Biochemist: The target is a DUF4157 domain-containing protein from Sphingobacteriaceae, with this sequence: MFKFKGEFEKTAIYETKLFGKGTGLTIPGIGIIVGEEIFSKNKDPWLIKHEYGHILQKAKYGHFKFYTQIAIKSLCSAAKQSIFNHHQHAFHPVEIAANQLAYEYFNQPKDWPVKRFPLSAV

The starting minibinder is: SREAEAVRALSAYLRPEARAFLEAMPEGDPPSDDEVYLARKVLFGAEGFSELLSFMAKRNPAFLRELRDFAREYFGADGRLLREFERALNS

Structural biologist: Every structure here, and every gain, loss or lack of change, is a computational estimate rather than a measurement.

Biochemist: The first candidate carries Phe55Thr, in the binder's fourth helix. What happens?

Structural biologist: Predicted binding is weaker. Phe55 lies against the target's Phe2, Tyr14 and Ile30, a largely hydrophobic patch well suited to an aromatic ring. With threonine, the complex has no reliably predicted arrangement, so I can't describe new contacts. A small, polar side chain probably covers too little of that patch. The starting design remains the incumbent.

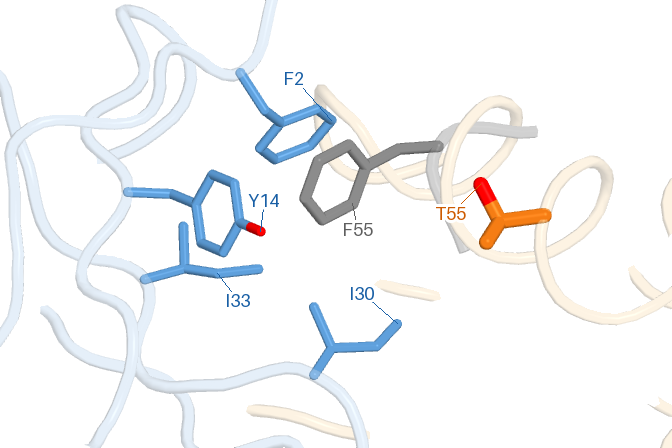
Phe55Thr, overlaid on the earlier design's pose near target Phe2, Tyr14 and Ile30, with the old side chain gray, the new one orange and target residues blue. Dashes in these pictures mark polar contacts in a single prediction; only those that persist from model to model count as bonds in the text.

Biochemist: What about Leu52Phe, a turn earlier in that helix?

Structural biologist: That is a predicted loss. Leu52 touches the target's Phe2 and Leu25, whereas the candidate's placement on the target is uncertain. Phenylalanine is also hydrophobic, so its larger, flatter shape may be the difficulty. Leucine stays.

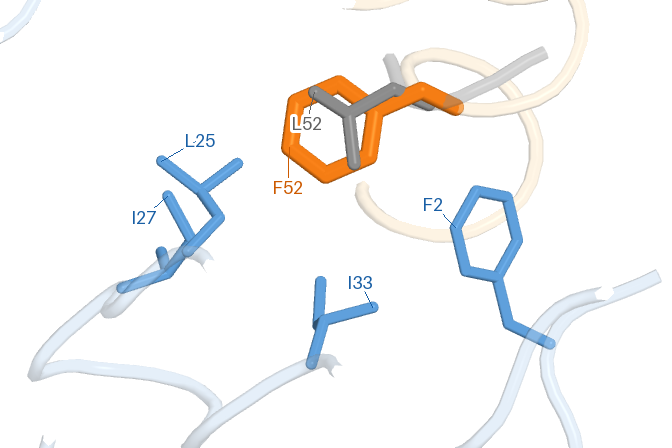
Leu52Phe beside target Phe2, Leu25, Ile27 and Ile33.

Biochemist: How does Phe55Ile fare?

Structural biologist: The modelled interaction gets weaker, and again no dependable pose emerges. Isoleucine is nonpolar, so hydrophobicity alone seems insufficient here. Like threonine, it is shorter than phenylalanine and branches near the backbone, which suggests that spanning the target's Phe2, Tyr14 and Ile30 takes the ring's reach. Phe55 is kept.

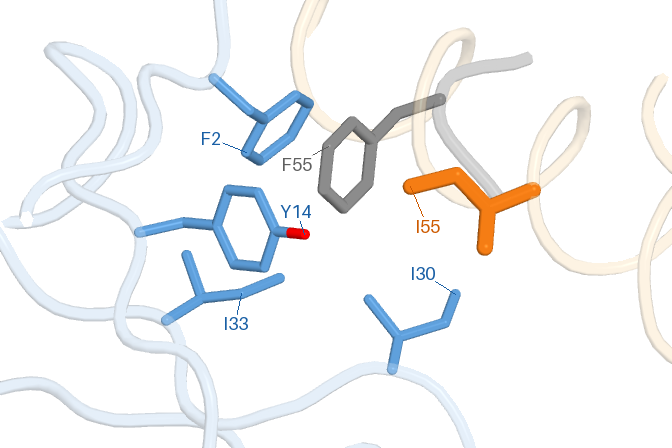
Phe55Ile, overlaid on the earlier design's pose near target Phe2, Tyr14 and Ile30.

Biochemist: And Phe70Leu, in the fifth helix?

Structural biologist: Predicted affinity is about the same. Phe70 meets the target's Phe64, Tyr67, Thr68 and Ile72; leucine keeps Phe64 and Tyr67 but trades the others for His63. Elsewhere, binder Phe63 gains contact with target Ile30 and His63, while binder Asn60 leaves Ile30 and binder Glu66 loses its hydrogen bond to His63. These shifts may cancel out. The incumbent is unchanged.

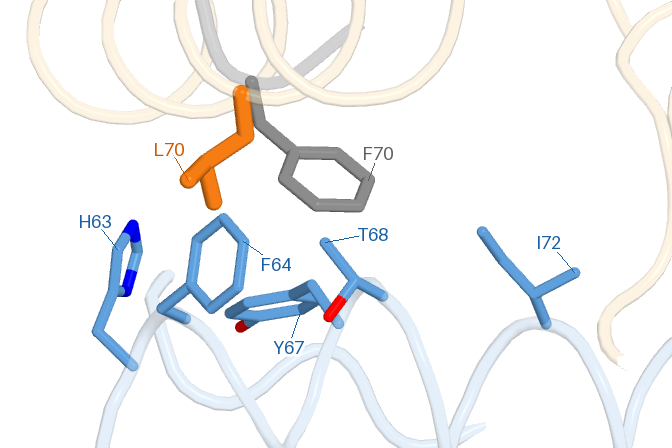
Phe70Leu with target His63, Phe64, Tyr67, Thr68 and Ile72.

Biochemist: What does Leu22Ile do in the second helix?

Structural biologist: It makes little difference to predicted binding. Leu22 rests against the target's Phe84, while isoleucine only grazes that ring and target Lys80. Since loosening the contact costs so little, its exact fit probably matters little. The edit is not carried forward.

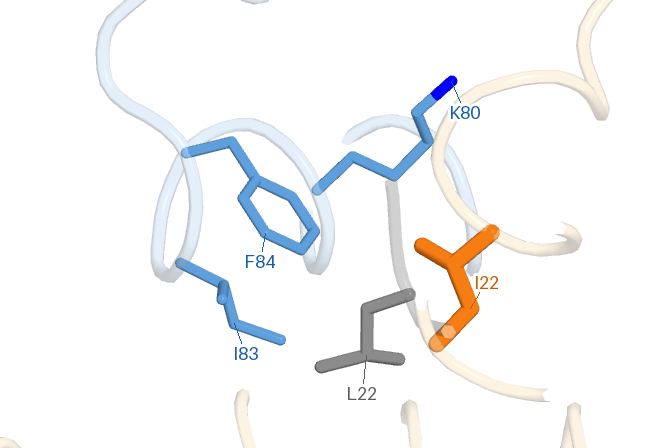
Leu22Ile near target Lys80, Ile83 and Phe84.

Biochemist: Next is Arg40Phe, in the third helix.

Structural biologist: The result is a large predicted gain. Arg40 has no persistent partner on the target, but phenylalanine settles against target Leu75. A flexible, charged side chain gives way to a ring that can shield a hydrophobic helix surface from water, which plausibly explains the gain.

Binder Glu3 also picks up a salt bridge to target Lys80 and a contact with Phe84, so the benefit may extend beyond the ring. It comes despite binder Leu52 losing target Leu25, Asn60 losing target Ile30, and Glu66 losing its hydrogen bond to target His63. This candidate becomes the incumbent.

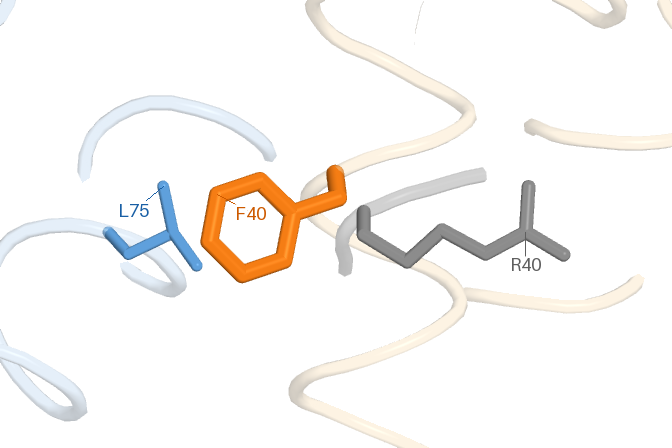
Arg40Phe beside target Leu75.

Biochemist: On that background, what comes of Ala18Leu in the second helix?

Structural biologist: Predicted affinity is lower. Ala18 sits against the target's Ile83, yet the larger leucine finds no lasting contact. Binder Phe21 also loses target Cys76, and binder Phe44 loses target Phe2. My inference is that the space suits a methyl group, and extra bulk disturbs how the binder seats itself. Alanine stays.

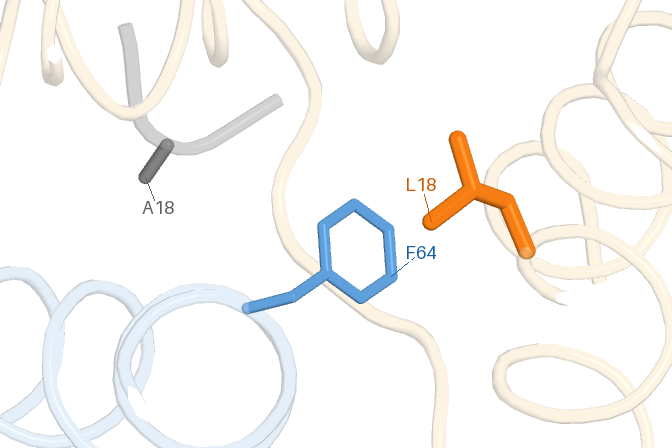
Ala18Leu, with the old binder overlaid on the new pose and target Phe64 drawn.

Biochemist: What about Pro26Arg, in the loop after the second helix?

Structural biologist: The modelled interaction gets stronger. Neither proline nor arginine touches the target consistently, so direct contacts don't explain it. Nearby, binder Pro31 gains contact with target Lys73, while binder Glu3 loses Phe84. Removing proline's backbone constraint might let the loop settle differently, but that is conjecture. The incumbent now carries Arg40Phe and Pro26Arg.

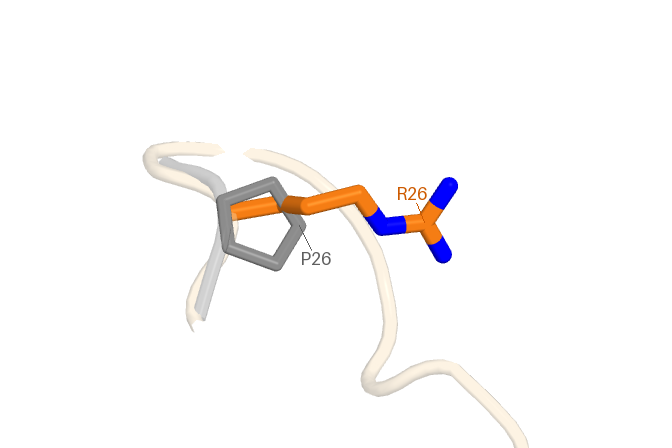
Pro26Arg, with no target residue close enough to be drawn.

Biochemist: How does Phe70Leu fare in this incumbent?

Structural biologist: This time it is a predicted gain. Both side chains contact the target's Phe64, Tyr67 and Thr68, so leucine gives up no partner here. Binder Phe63 gains target Ile30, although binder Phe44 loses target Phe2, Leu52 loses target Ile27, and Glu66 loses a salt bridge to target Lys58.

The smaller side chain may let the helix nestle differently, though the contacts don't settle the cause. An edit that was neutral earlier can evidently help in a different background. Phe70Leu joins the incumbent.

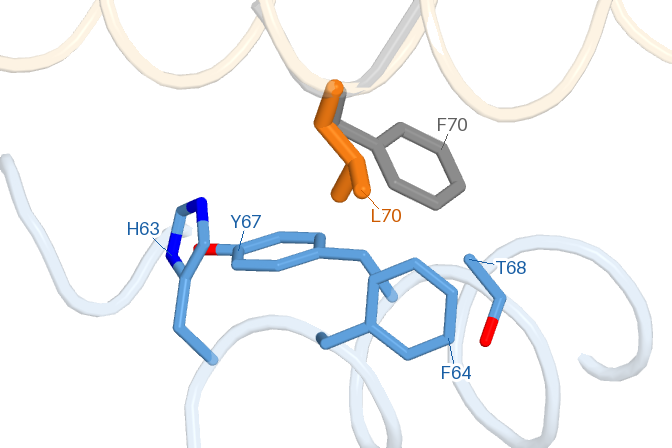
Phe70Leu among target His63, Phe64, Tyr67 and Thr68.

Biochemist: Back in the fourth helix, what does Met56Phe do?

Structural biologist: Predicted binding holds roughly level. Either side chain lies against the target's Ile27 and Ile30. Binder Phe55 adds a contact with target Ile33, and binder Arg59 leans against target Tyr14, without a net benefit. Methionine probably covers these hydrophobic strand residues well enough already, and it stays.

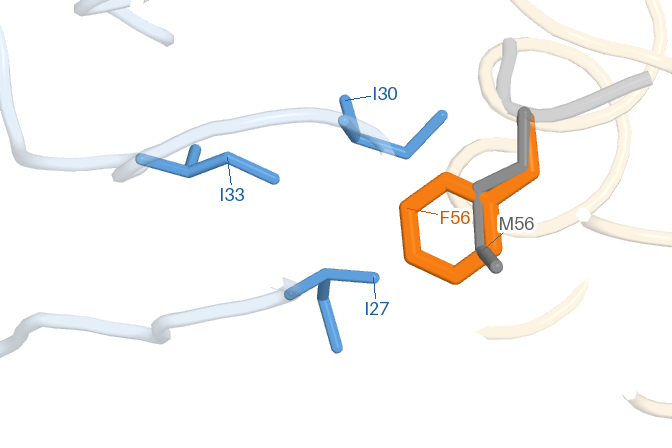
Met56Phe near target Ile27, Ile30 and Ile33.

Biochemist: And Arg59Leu, further along that helix?

Structural biologist: There is no real change in predicted affinity. Arg59 hydrogen-bonds to the target's Tyr14 and lies along Ile30. Leucine cannot make that bond, but it makes nonpolar contact with both residues, and binder Leu70 gains target His63. Hydrophobic contact seems to compensate for the lost bond. The incumbent keeps arginine.

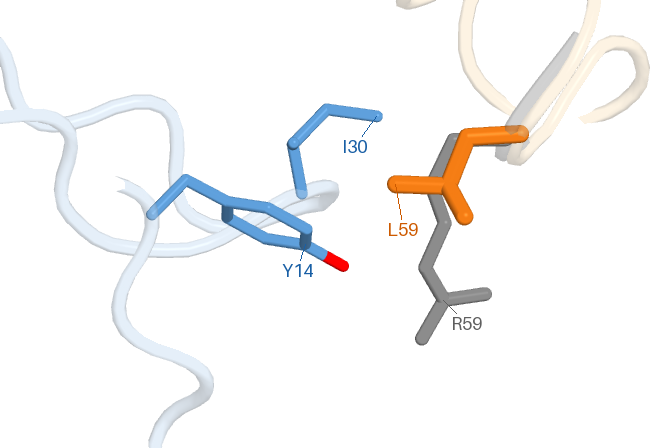
Arg59Leu with target Tyr14 and Ile30.

Biochemist: What happens with Glu3Trp, in the first helix?

Structural biologist: The modelled interaction is about as strong as before. Glu3 touches the target's Lys80 and forms a salt bridge with it. Tryptophan gives up the charge pairing and instead rests against Lys80 and target Phe84. Exposed salt bridges often contribute modestly because water competes for the charges, so this may be an even exchange. Glutamate is retained.

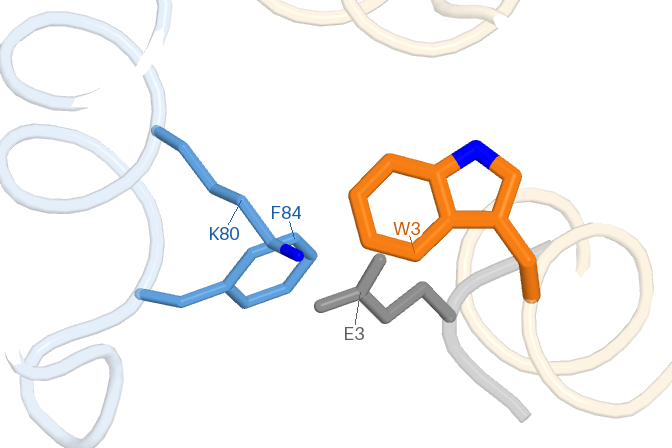
Glu3Trp beside target Lys80 and Phe84.

Biochemist: How about Tyr74Arg, in the fifth helix?

Structural biologist: Predicted binding is weaker. Tyrosine and arginine both contact the target's Thr68, and the candidate even adds contacts, from binder Glu66 and Leu70 to target His63 and from binder Glu73 to target Phe64. The contacts alone don't account for the loss. Perhaps a rigid ring covers this surface better than a flexible, charged chain. Tyr74 stays.

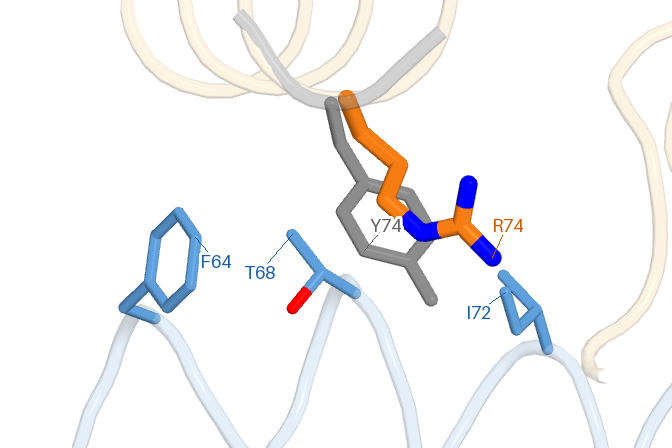
Tyr74Arg near target Phe64, Thr68 and Ile72.

Biochemist: What does Glu66Gln do in the same helix?

Structural biologist: It leaves predicted affinity essentially unchanged. Glutamate only brushes the target's His63 in the incumbent, and glutamine does likewise. Removing the charge while keeping the shape has little effect, which suggests the charge contributes little here. The incumbent stands.

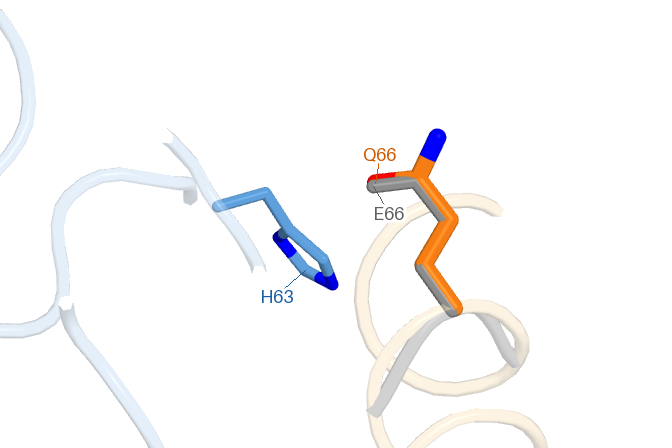
Glu66Gln next to target His63.

Biochemist: And Val36Ile, in the third helix?

Structural biologist: That gives a predicted loss. Val36 touches the target's Ile72, as does isoleucine, and binder Tyr74 gains target Phe64. No partner disappears, so the cause isn't evident from the contacts. The added carbon may crowd a space that valine already fills. Valine is kept.

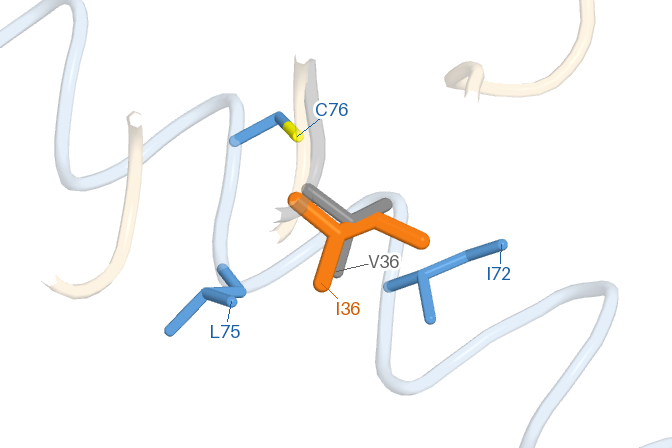
Val36Ile facing target Ile72, Leu75 and Cys76.

Biochemist: What about Val36Met?

Structural biologist: The modelled interaction gets much weaker. Methionine keeps the target's Ile72 and reaches Leu75 as well, so touching more of the target is no guarantee of a gain. Both larger replacements lose, consistent with limited room, and the longer one loses more. It might also intrude where binder Phe40 meets Leu75. Val36 remains.

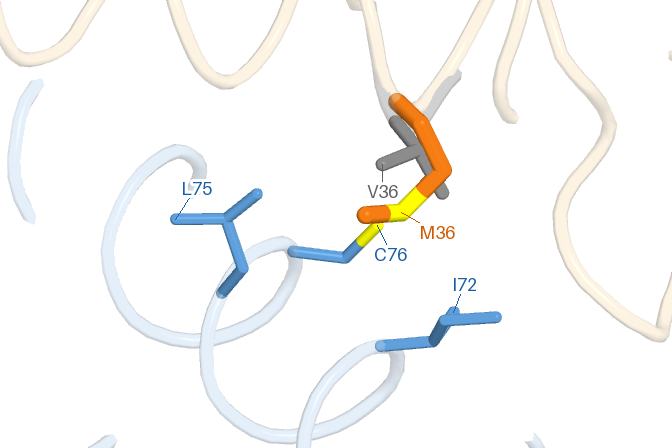
Val36Met facing target Ile72, Leu75 and Cys76.

Biochemist: What comes of Leu22Val, in the second helix?

Structural biologist: Predicted binding is about the same. In the incumbent, Leu22 contacts the target's Ile83 and Phe84, and the shorter valine keeps both. Together with the earlier isoleucine result, this suggests a position tolerant of different branched hydrophobic side chains. Leucine stays.

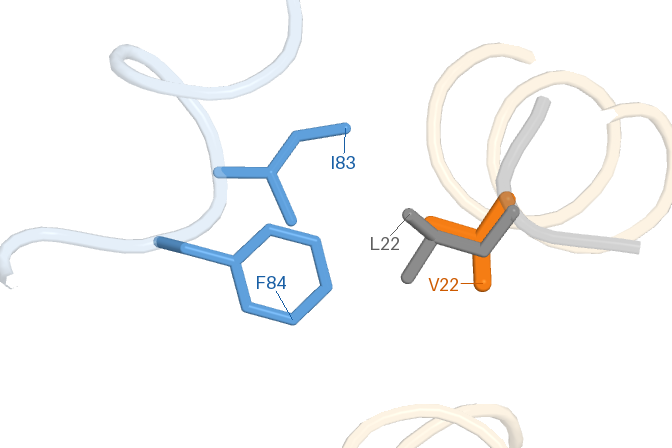
Leu22Val beside target Ile83 and Phe84.

Biochemist: Which design comes out best overall?

Structural biologist: The incumbent with Arg40Phe, Pro26Arg and Phe70Leu. Its predicted binding is much stronger than the starting design's, and its interface is modelled with confidence. Its sequence is: SREAEAVRALSAYLRPEARAFLEAMREGDPPSDDEVYLAFKVLFGAEGFSELLSFMAKRNPAFLRELRDLAREYFGADGRLLREFERALNS

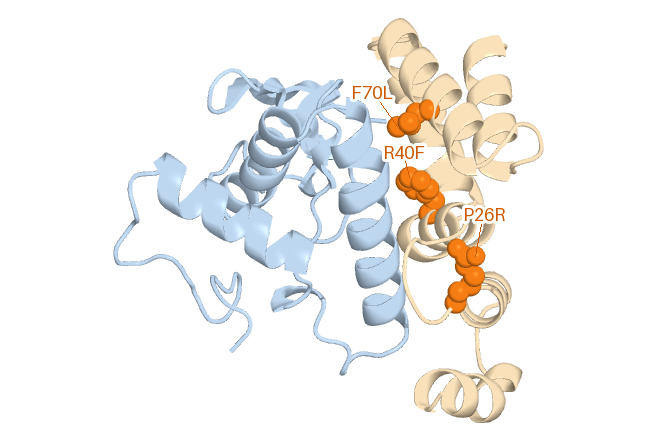
The whole final complex, with the target pale blue, the binder pale orange and side chains that differ from the start as orange spheres.

Biochemist: So what does this target want from a binder?

Structural biologist: The predictions favor closely fitted hydrophobic coverage of its helices and strands. Along the target's stretch from Ile72 to Phe84, they favor phenylalanine at binder position 40, against Leu75, with compact Val36 against Ile72 and small Ala18 against Ile83. Binder Phe21, Ala39, Val42 and Leu43 also line this surface, though their importance is untested.

Around the target's Phe2, Tyr14, Ile27 and Ile30, they favor a ring at binder position 55, leucine at 52, and methionine or phenylalanine at 56. Binder Phe44 covers target Phe19 and Leu25, while binder Phe63 links target Ile27 and Ile30 with Tyr67; neither is tested by an edit. Near target Phe64, Tyr67 and Thr68, the predictions favor Tyr74 and, depending on background, Leu70. They also prefer arginine to proline at binder position 26, apparently for an indirect reason.

Binder positions 3, 22, 59 and 66 tolerate the replacements tried, with no predicted benefit. What the predictions argue against is extra bulk at 18, 36 or 52, a shorter branched side chain at 55, and arginine in place of the rings at 40 and 74.